# A nanobody against a YjgF-like protein: mutations across the interface

## The starting design and its pose

The starting design is a 120-residue nanobody modelled against a largely helical face of a YjgF-like protein. Every structure and every effect on binding described here comes from computation rather than experiment.

Target sequence: MSEIKKVSTANACPPAGPYSQAIIAGPSIFVSGQIPADTKGNLIEGSIADKTKMCCENIKGILTEAGVGLDRVVKVNVFLDDMAHFAEMNGVFEQYFSHKPARSCVAVKQLPKGVPVEIECIAYNGTSAKL

Starting nanobody: DVQLVESGGGLVQPGGSLRLSCAASGDISSINGTGWYRQAPGKQRELVATIFKSGSTLYADSVKGRFTISRDNAKNTVYLQMNSLRPEDTAVYYCNAMRQVGPTEIVRYWGQGTLVTVSS

This is the structural model for those sequences.
């Protein structure tokens, strides 16, 4: 069985550079930062909520191709262009990640293509003892 | 502070409809979003629907297509129109408002709740 696999799916924003949508490394799945772009790579219009939803749907599409659901996400990094967007982002986040994974949320100087939000995550698909 | 008063709960048959209201008063100018949560006996409180200050809406998968959240800014009231009600929708429904008070600080305000019972 391969130790490292690239994940690729048409059900999420295609890569716009020298990276994979995700990498499976053993039990861990590393998902590249998702911006609010559709499956054709076009930035969507709308509110912070709409854009956060699109980032989360891209993650969901990528993880589905990797064989897991969002409930297997253990760490999320949220990047905002301004912390004034935090409450609206957080409201959407609560629905998509109701299992409460580990999280960092920071405001950054710039994001790709001038987007206001980008989200990356790590999921776990290993077998664990029940706690 | 912010006060939230729910109304519109009651007993309804499966397939029926109810409209919940959440009237807000007090210092409401900086509210970032208002929504509905519900709690059935023995279960955790869960998000039902949210309407953000921007006007965007968010729905739990279990209610999508059946429930509609809307806002009347003149009355400072948020509504939840609940159609095609099912027994599993039985719960106490709570209005919740959120205000961002710092870069990562959110204060939440809760109403007292209104009971919705769906039974045949």
């Amino acid at each position: 069985m391969s130790e490292i696999k690239k994940v690729s799916t048409a059900n999420a924003c295609p890569p716009a550079g020298p990276y994979s949508q995700a990498i499976i490394a053993g039990p861990s799945i590393f998902v590249s930062g998702q911006i609010p772009a559709d499956t054709k790579g076009n930035l969507i219009e709308g509110s912070i909520a709409d854009k956060t939803k699109m980032c989360c749907e891209n993650i969901k599409g990528i993880l589905t191709e990797a064989g897991v659901g969002l409930d297997r996400v253990v760490k999320v990094n949220v990047f905002l262009d301004d912390m004034a967007h935090f409450a609206e982002m957080n409201g959407v986040f609560e629905q998509y990640f109701s299992h409460k994974p580990a999280r960092s949320c920071v405001a950054v100087k710039q994001l790709p293509k001038g987007v206001p939000v980008e989200i990356e995550c790590i999921a776990y698909n290993g077998t664990s003892a029940k706690l | 502070d912010v006060q939230l008063v729910e109304s519109g709960g009651g007993l309804v048959q499966p397939g029926g409809s109810l409209r919940l209201s959440c009237a807000a008063s007090g210092d409401i100018s900086s509210i970032n979003g208002t929504g509905w949560y519900r709690q059935a006996p023995g279960k955790q409180r869960e998000l039902v629907a949210t309407i953000f200050k921007s006007g965007s809406t968010l729905y739990a998968d279990s209610v999508k297509g059946r429930f509609t959240i809307s806002r009347d800014n003149a009355k400072n009231t948020v509504y939840l129109q609940m159609n095609s009600l099912r027994p599993e929708d039985t719960a106490v429904y709570y209005c919740n408002a959120m205000r961002q008070v710092g870069p990562t600080e959110i204060v939440r305000y809760w109403g007292q709740g209104t009971l919705v019972t769906v039974s045949s």

Numbering is sequential along each chain and follows no antibody scheme. CDR2 sets Phe52 against target Ala49, Glu88, Gly91 and Val92, with several hydrogen bonds nearby. CDR3 covers target Met83, Phe86, Ala87 and Asn90, while binder Tyr37 and Arg108 engage target Glu94. All mutations are in the binder, and each variant is built on and compared with the incumbent, the best design so far.

## The CDR2 contacts

The first variant combines Phe52Tyr, Ser54Glu and Tyr59Trp. Alongside the Phe52 packing, Ser54 hydrogen-bonds to target Glu88, and the Tyr59 backbone to target Gln95. With these mutations, the binder is predicted to hold the target less firmly. Tyr52 touches only target Glu88, Glu54 brings a like charge near that residue, and Trp59 has no stable contact. Lost packing and repulsion may both contribute.

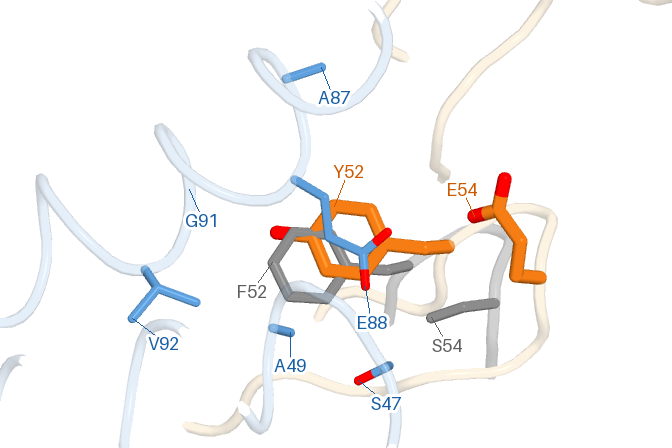
Phe52Tyr and Ser54Glu, with old side chains gray, new ones orange, and target residues including Ala49, Glu88 and Val92 blue. Each close-up shows one of several predicted models, with close polar atoms joined by dashes; the text goes by what most predictions agree on, which may be fewer bonds.

Ser56Asp replaces a serine that hydrogen-bonds to target Ser47. The computed strength of binding shrinks sharply, and the binder cannot be placed reliably. A carboxylate may be poorly tolerated near target Asp50 and Glu88.

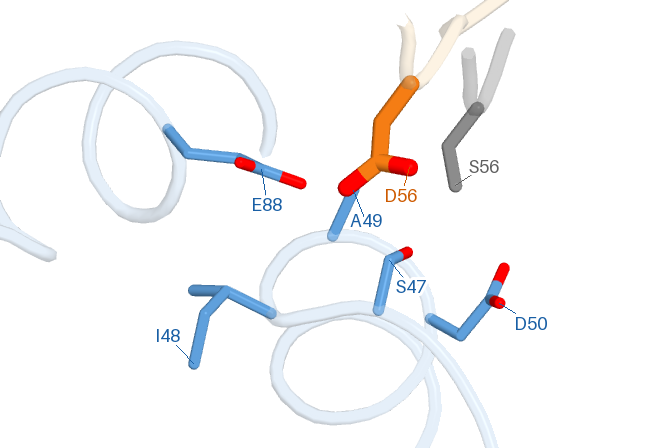
Ser56Asp beside target Ser47, Asp50 and Glu88.

Leu58Arg changes a leucine resting on target Gln95. The prediction is a large regression from the incumbent, with no dependable binding geometry. A long cation plausibly fits badly beside target Val92 and the positively charged Lys53.

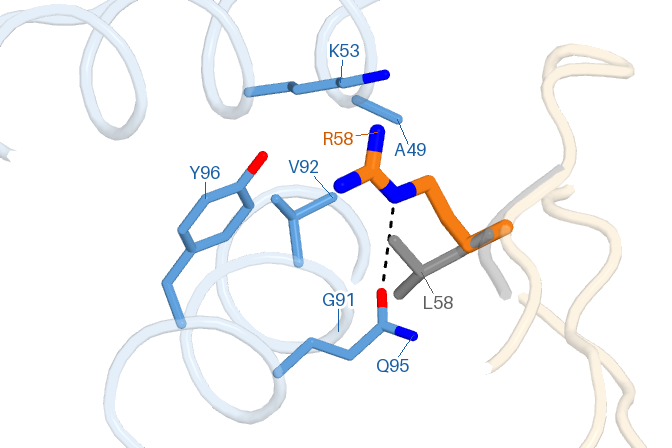
Leu58Arg with target Lys53, Val92, Gln95 and Tyr96.

## CDR3 and the CDR2 rim

Ser54Gln, Met98Trp and Ile106Leu come together. Ser54 bonds to target Glu88, Met98 grazes target Ala87, and Ile106 lies on target Phe86, Ala87 and Asn90. The combination stabilizes the modelled complex and becomes the incumbent. Gln54 and Leu106 keep their predecessors' partners, and Trp98 brushes target Ala87 and Gly91. Binder Leu47 now meets target Glu94 and Gln95, and binder Thr50 hydrogen-bonds to that glutamine, while backbone bonds from binder Thr57 and Tyr59 disappear. The gain may reflect this resettling, but no single mutation can be credited.

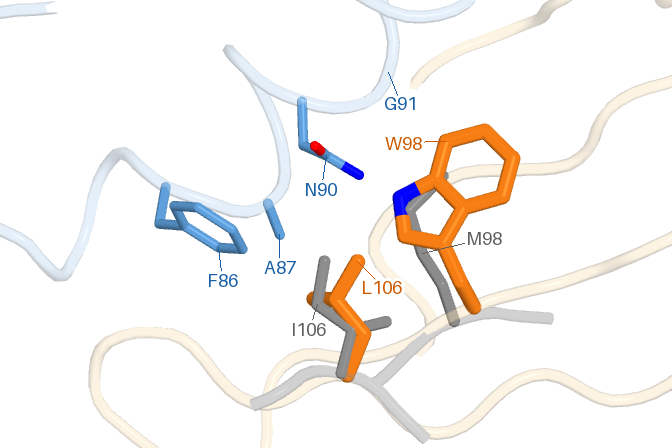
Ile106Leu and Met98Trp with target Phe86, Ala87, Asn90 and Gly91.

The next variant carries Gln54Lys, Gln100Lys and Leu106Phe. Gln54 bonds to target Glu88, Gln100 bonds to the backbone of target Met83 and Ala87, and Leu106 covers the patch around target Phe86. The substitutions greatly reduce predicted affinity and leave the pose uncertain. Lysine cannot reproduce an amide's pairing of donor and acceptor, and phenylalanine may crowd the patch.

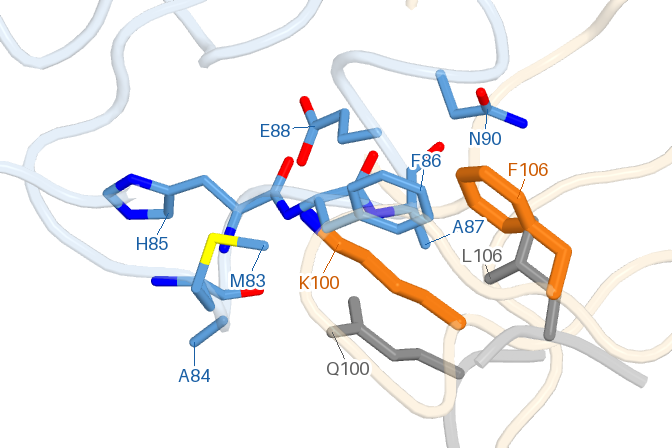
Gln100Lys and Leu106Phe, laid onto the earlier pose, with target Met83, Phe86 and Ala87.

Ser56Thr alters a serine that now hydrogen-bonds to target Ser47 and Asp50. With threonine, the binder is expected to hold the target more firmly, and the mutation is carried forward. Both bonds survive, Thr56 adds packing against target Ala49, and binder Leu58 reaches target Tyr96. The extra methyl group probably supplies nonpolar contact at little cost.

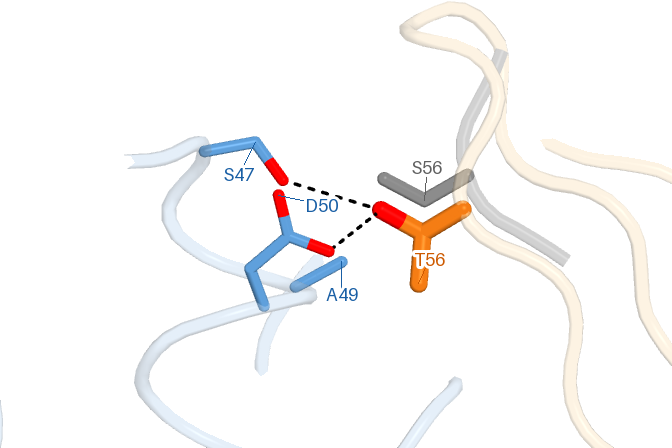
Ser56Thr with target Ser47, Ala49 and Asp50.

Leu106Gly removes the side chain lying on target Phe86, Ala87 and Asn90. Predicted binding strength falls steeply, and no trustworthy pose emerges. Glycine likely gives up hydrophobic packing and loosens CDR3.

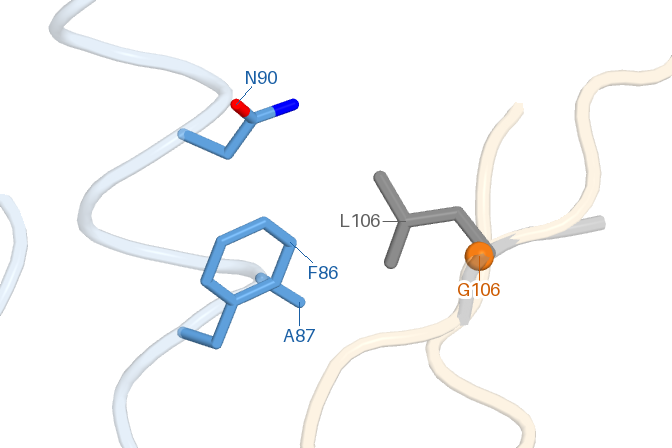
Leu106Gly, superimposed on the earlier pose, with target Phe86, Ala87 and Asn90.

Thr104Glu changes a residue packed against target Met83 and Phe86. The computed result is a regression from the incumbent. Glu104 touches the same residues, so the contacts do not explain the loss.

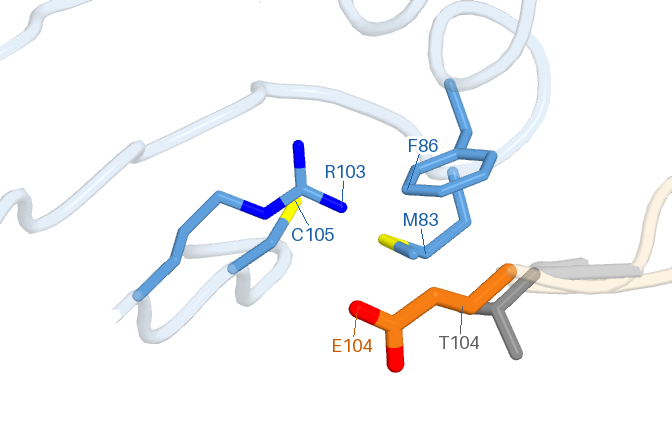
Thr104Glu with target Met83, Phe86, Arg103 and Cys105.

Thr56Leu and Tyr59Ser are then combined with Thr104Glu. Thr56 contacts target Ser47, Ala49 and Asp50, Tyr59 skims target Gln95, and Thr104 sits as before. Together they are predicted to stabilize the complex, and all three enter the incumbent. Leu56 gives up the hydrogen bonds and lies against target Ala49 and Lys53, while positions 59 and 104 keep their partners. Binder Phe52 loses target Glu88, and binder Asp61 loses a salt bridge to target Lys60. Because Thr104Glu alone is unfavorable, the benefit presumably involves one or both of the other mutations.

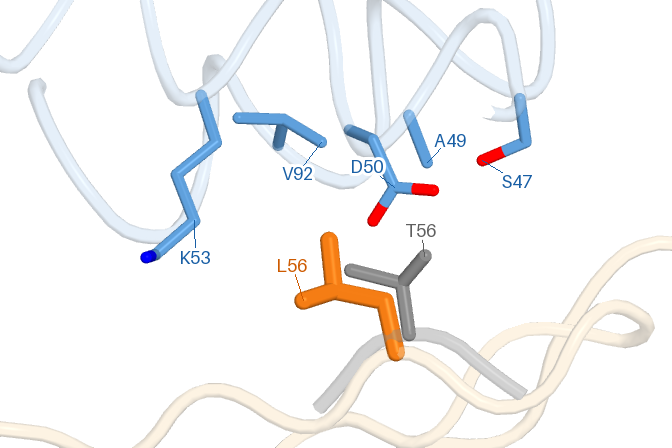
Thr56Leu with target Ser47, Ala49, Asp50 and Lys53.

## The CDR1 contact

Asn32Asp places a charge on a residue touching target Ala87. The substitution is roughly neutral for predicted affinity and is not retained. Asp32 keeps the contact, probably because its shape resembles asparagine, and binder Phe52 regains target Glu88.

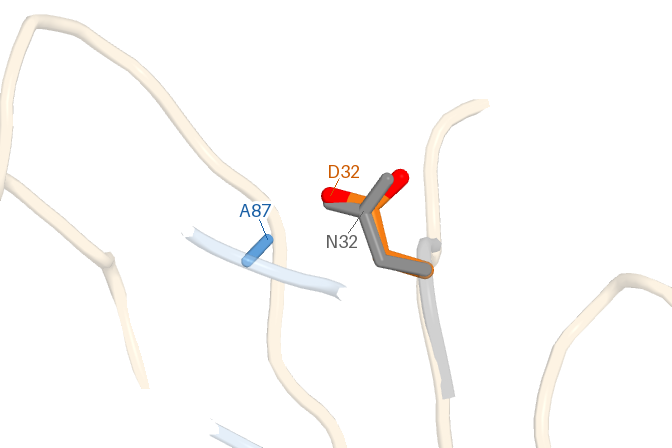
Asn32Asp beside target Ala87.

## Side chains along the target helices

Phe52Pro, Leu58Tyr and Glu104Asp alter three packing residues. Phe52 covers target Ala49, Gly91 and Val92; Leu58 sits among target Lys53, Val92, Gln95 and Tyr96; Glu104 meets target Met83 and Phe86. The modelled binder holds the target far less firmly and has no well-defined placement. Proline may distort CDR2 and tyrosine may be too bulky, but the effects are not separated.

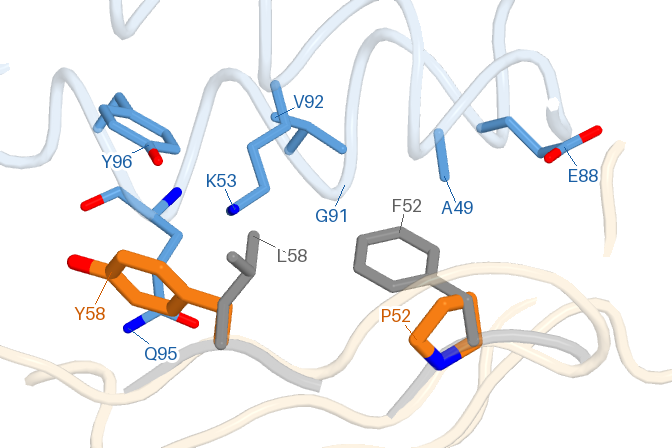
Leu58Tyr and Phe52Pro, laid onto the earlier pose, with target Ala49, Val92, Gln95 and Tyr96.

Phe52Val, Leu56Ile and Leu106Asn replace the same phenylalanine, the leucine on target Ala49 and Lys53, and the leucine on target Phe86 and Ala87. Computed binding strength shrinks greatly, and the pose is unresolved. A smaller residue at 52 and a polar one at 106 could weaken both nonpolar patches at once.

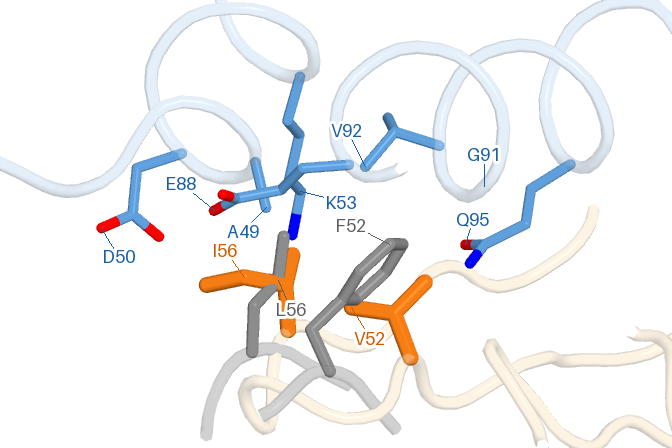
Phe52Val and Leu56Ile with target Ala49, Lys53, Gly91 and Val92.

Leu56Tyr, Ser59Thr and Glu104Gly change the contacts with target Ala49 and Lys53, with Gln95, and with Met83 and Phe86, respectively. This variant is a predicted regression from the incumbent. Tyr56 exchanges target Lys53 for Asp50, Thr59 remains marginal, and Gly104 scarcely reaches its partners. Binder Leu58 loses target Lys53 and Tyr96, and binder Gln54 loses target Ser47. These losses seem to outweigh renewed packing on target Glu88 and Asn90.

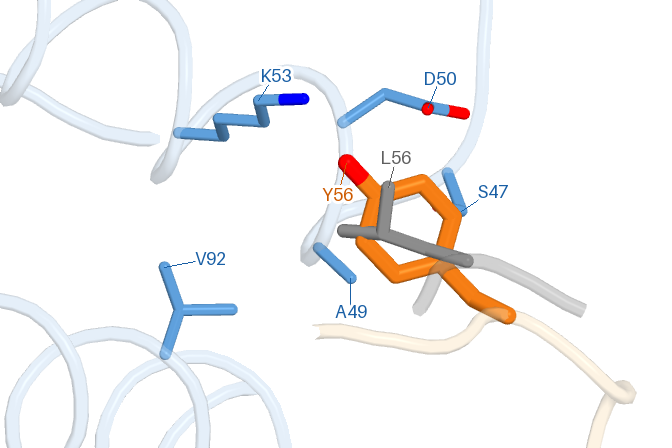
Leu56Tyr with target Ala49, Asp50 and Lys53.

Thr50Ser trims a methyl group from a residue hydrogen-bonded to target Gln95. It strongly destabilizes the modelled complex. Ser50 keeps the bond, leaving the loss unexplained by contacts; threonine's branching might help organize CDR2.

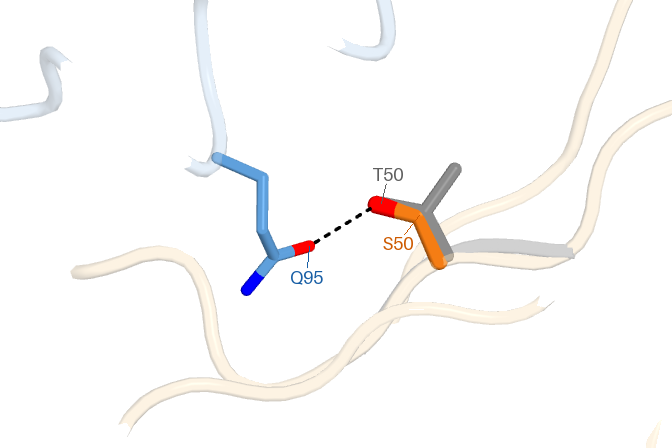
Thr50Ser beside target Gln95.

Leu58Ile reshapes the side chain among target Lys53, Val92, Gln95 and Tyr96. The substitution markedly reduces predicted affinity. Ile58 gains a backbone hydrogen bond to target Gln95 but loses target Lys53. Farther away, binder Gln100 and Pro103 lose their packing on target Phe86 and Met83, respectively, suggesting that the altered branching shifts how the binder sits.

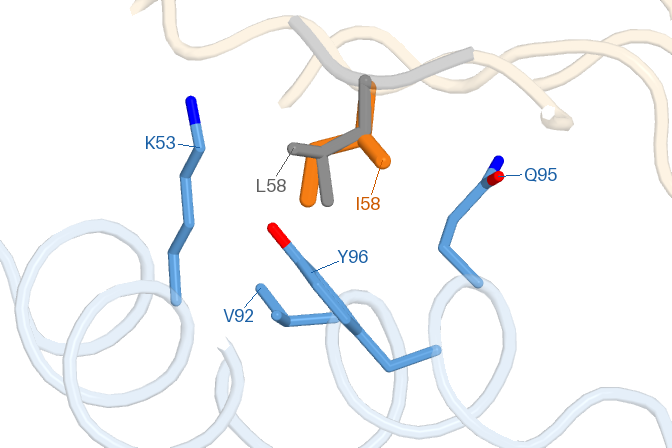
Leu58Ile with target Lys53, Val92, Gln95 and Tyr96.

Asn32Ile, Leu58Tyr and Ser59Tyr change that same leucine, the CDR1 contact with target Ala87 and a light contact with target Gln95. The binder is predicted to hold the target much less firmly, and its orientation is uncertain. Crowding by Tyr58 would fit the other results at that position, although it is not isolated here.

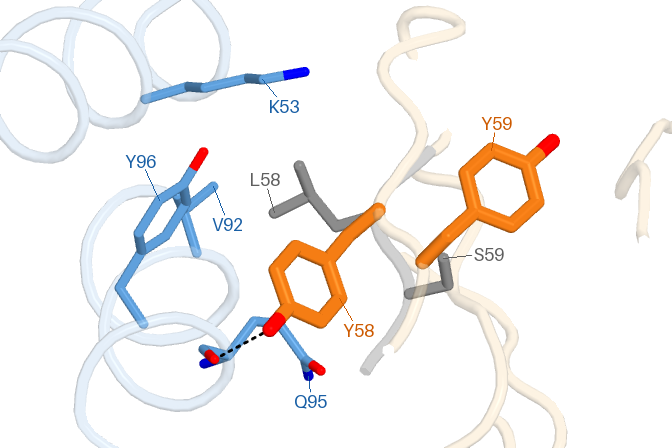
Leu58Tyr and Ser59Tyr with target Lys53, Val92, Gln95 and Tyr96.

Pro103Arg, Glu104Gly and Leu106Phe alter residues that together cover target Met83, Phe86 and Ala87. The expected strength of binding drops sharply, with no reliable pose. Removing proline and adding glycine may make CDR3 too mobile, and Phe106 may again be too large.

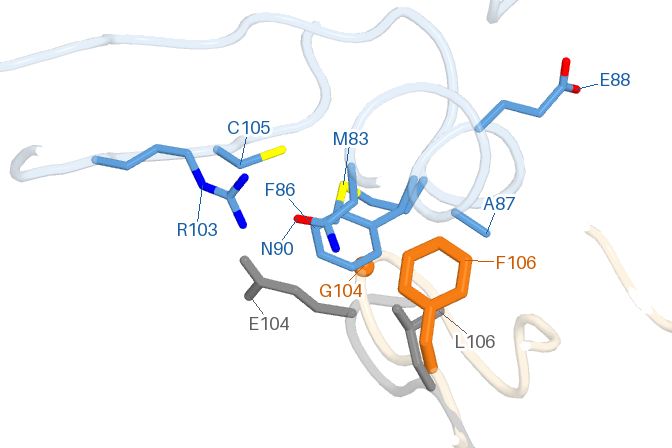
Leu106Phe and Glu104Gly, superimposed on the earlier pose, with target Met83, Phe86, Ala87 and Asn90.

## The whole interface

The best design carries Ser54Gln, Ser56Leu, Tyr59Ser, Met98Trp, Thr104Glu and Ile106Leu. It is predicted to bind far better than the starting nanobody, and its interface is modelled with confidence.

Final nanobody: DVQLVESGGGLVQPGGSLRLSCAASGDISSINGTGWYRQAPGKQRELVATIFKQGLTLSADSVKGRFTISRDNAKNTVYLQMNSLRPEDTAVYYCNAWRQVGPEELVRYWGQGTLVTVSS

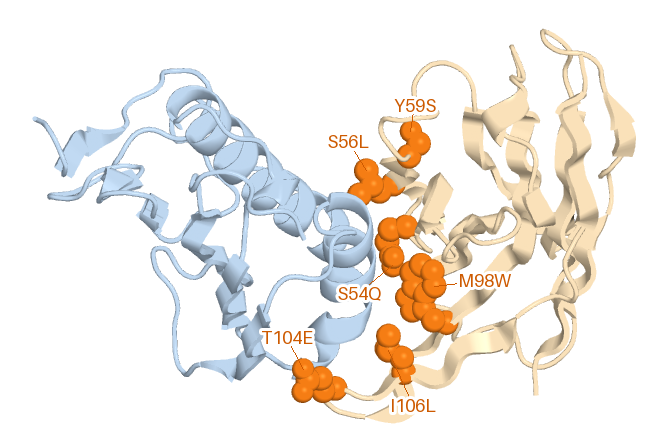
The final complex, with the target pale blue, the binder pale orange and side chains that differ from the start as orange spheres.

The predictions favor a binder that covers two largely nonpolar patches. In CDR2, this means an aromatic Phe52 over target Ala49, Gly91 and Val92, a leucine at 58 among target Lys53, Val92, Gln95 and Tyr96, and moderate aliphatic bulk at 56. In CDR3, it means Leu106 on target Phe86 and Ala87, with Pro103 and a side chain at 104 against target Met83. Polar groups complete the interface: binder Thr50 bonds to target Gln95, binder Gln100 to the target backbone, and binder Tyr37 and Arg108 to target Glu94.

The predictions disfavor aspartate at 56, arginine at 58 and glycine at 106. Replacing Phe52, or putting an acid at 54 or an aromatic residue at 58 or 106, also fares poorly, though only combined mutations show this. Even the conservative Thr50Ser and Leu58Ile carry large computed penalties, so at those positions this target appears to need a particular shape as well as suitable chemistry.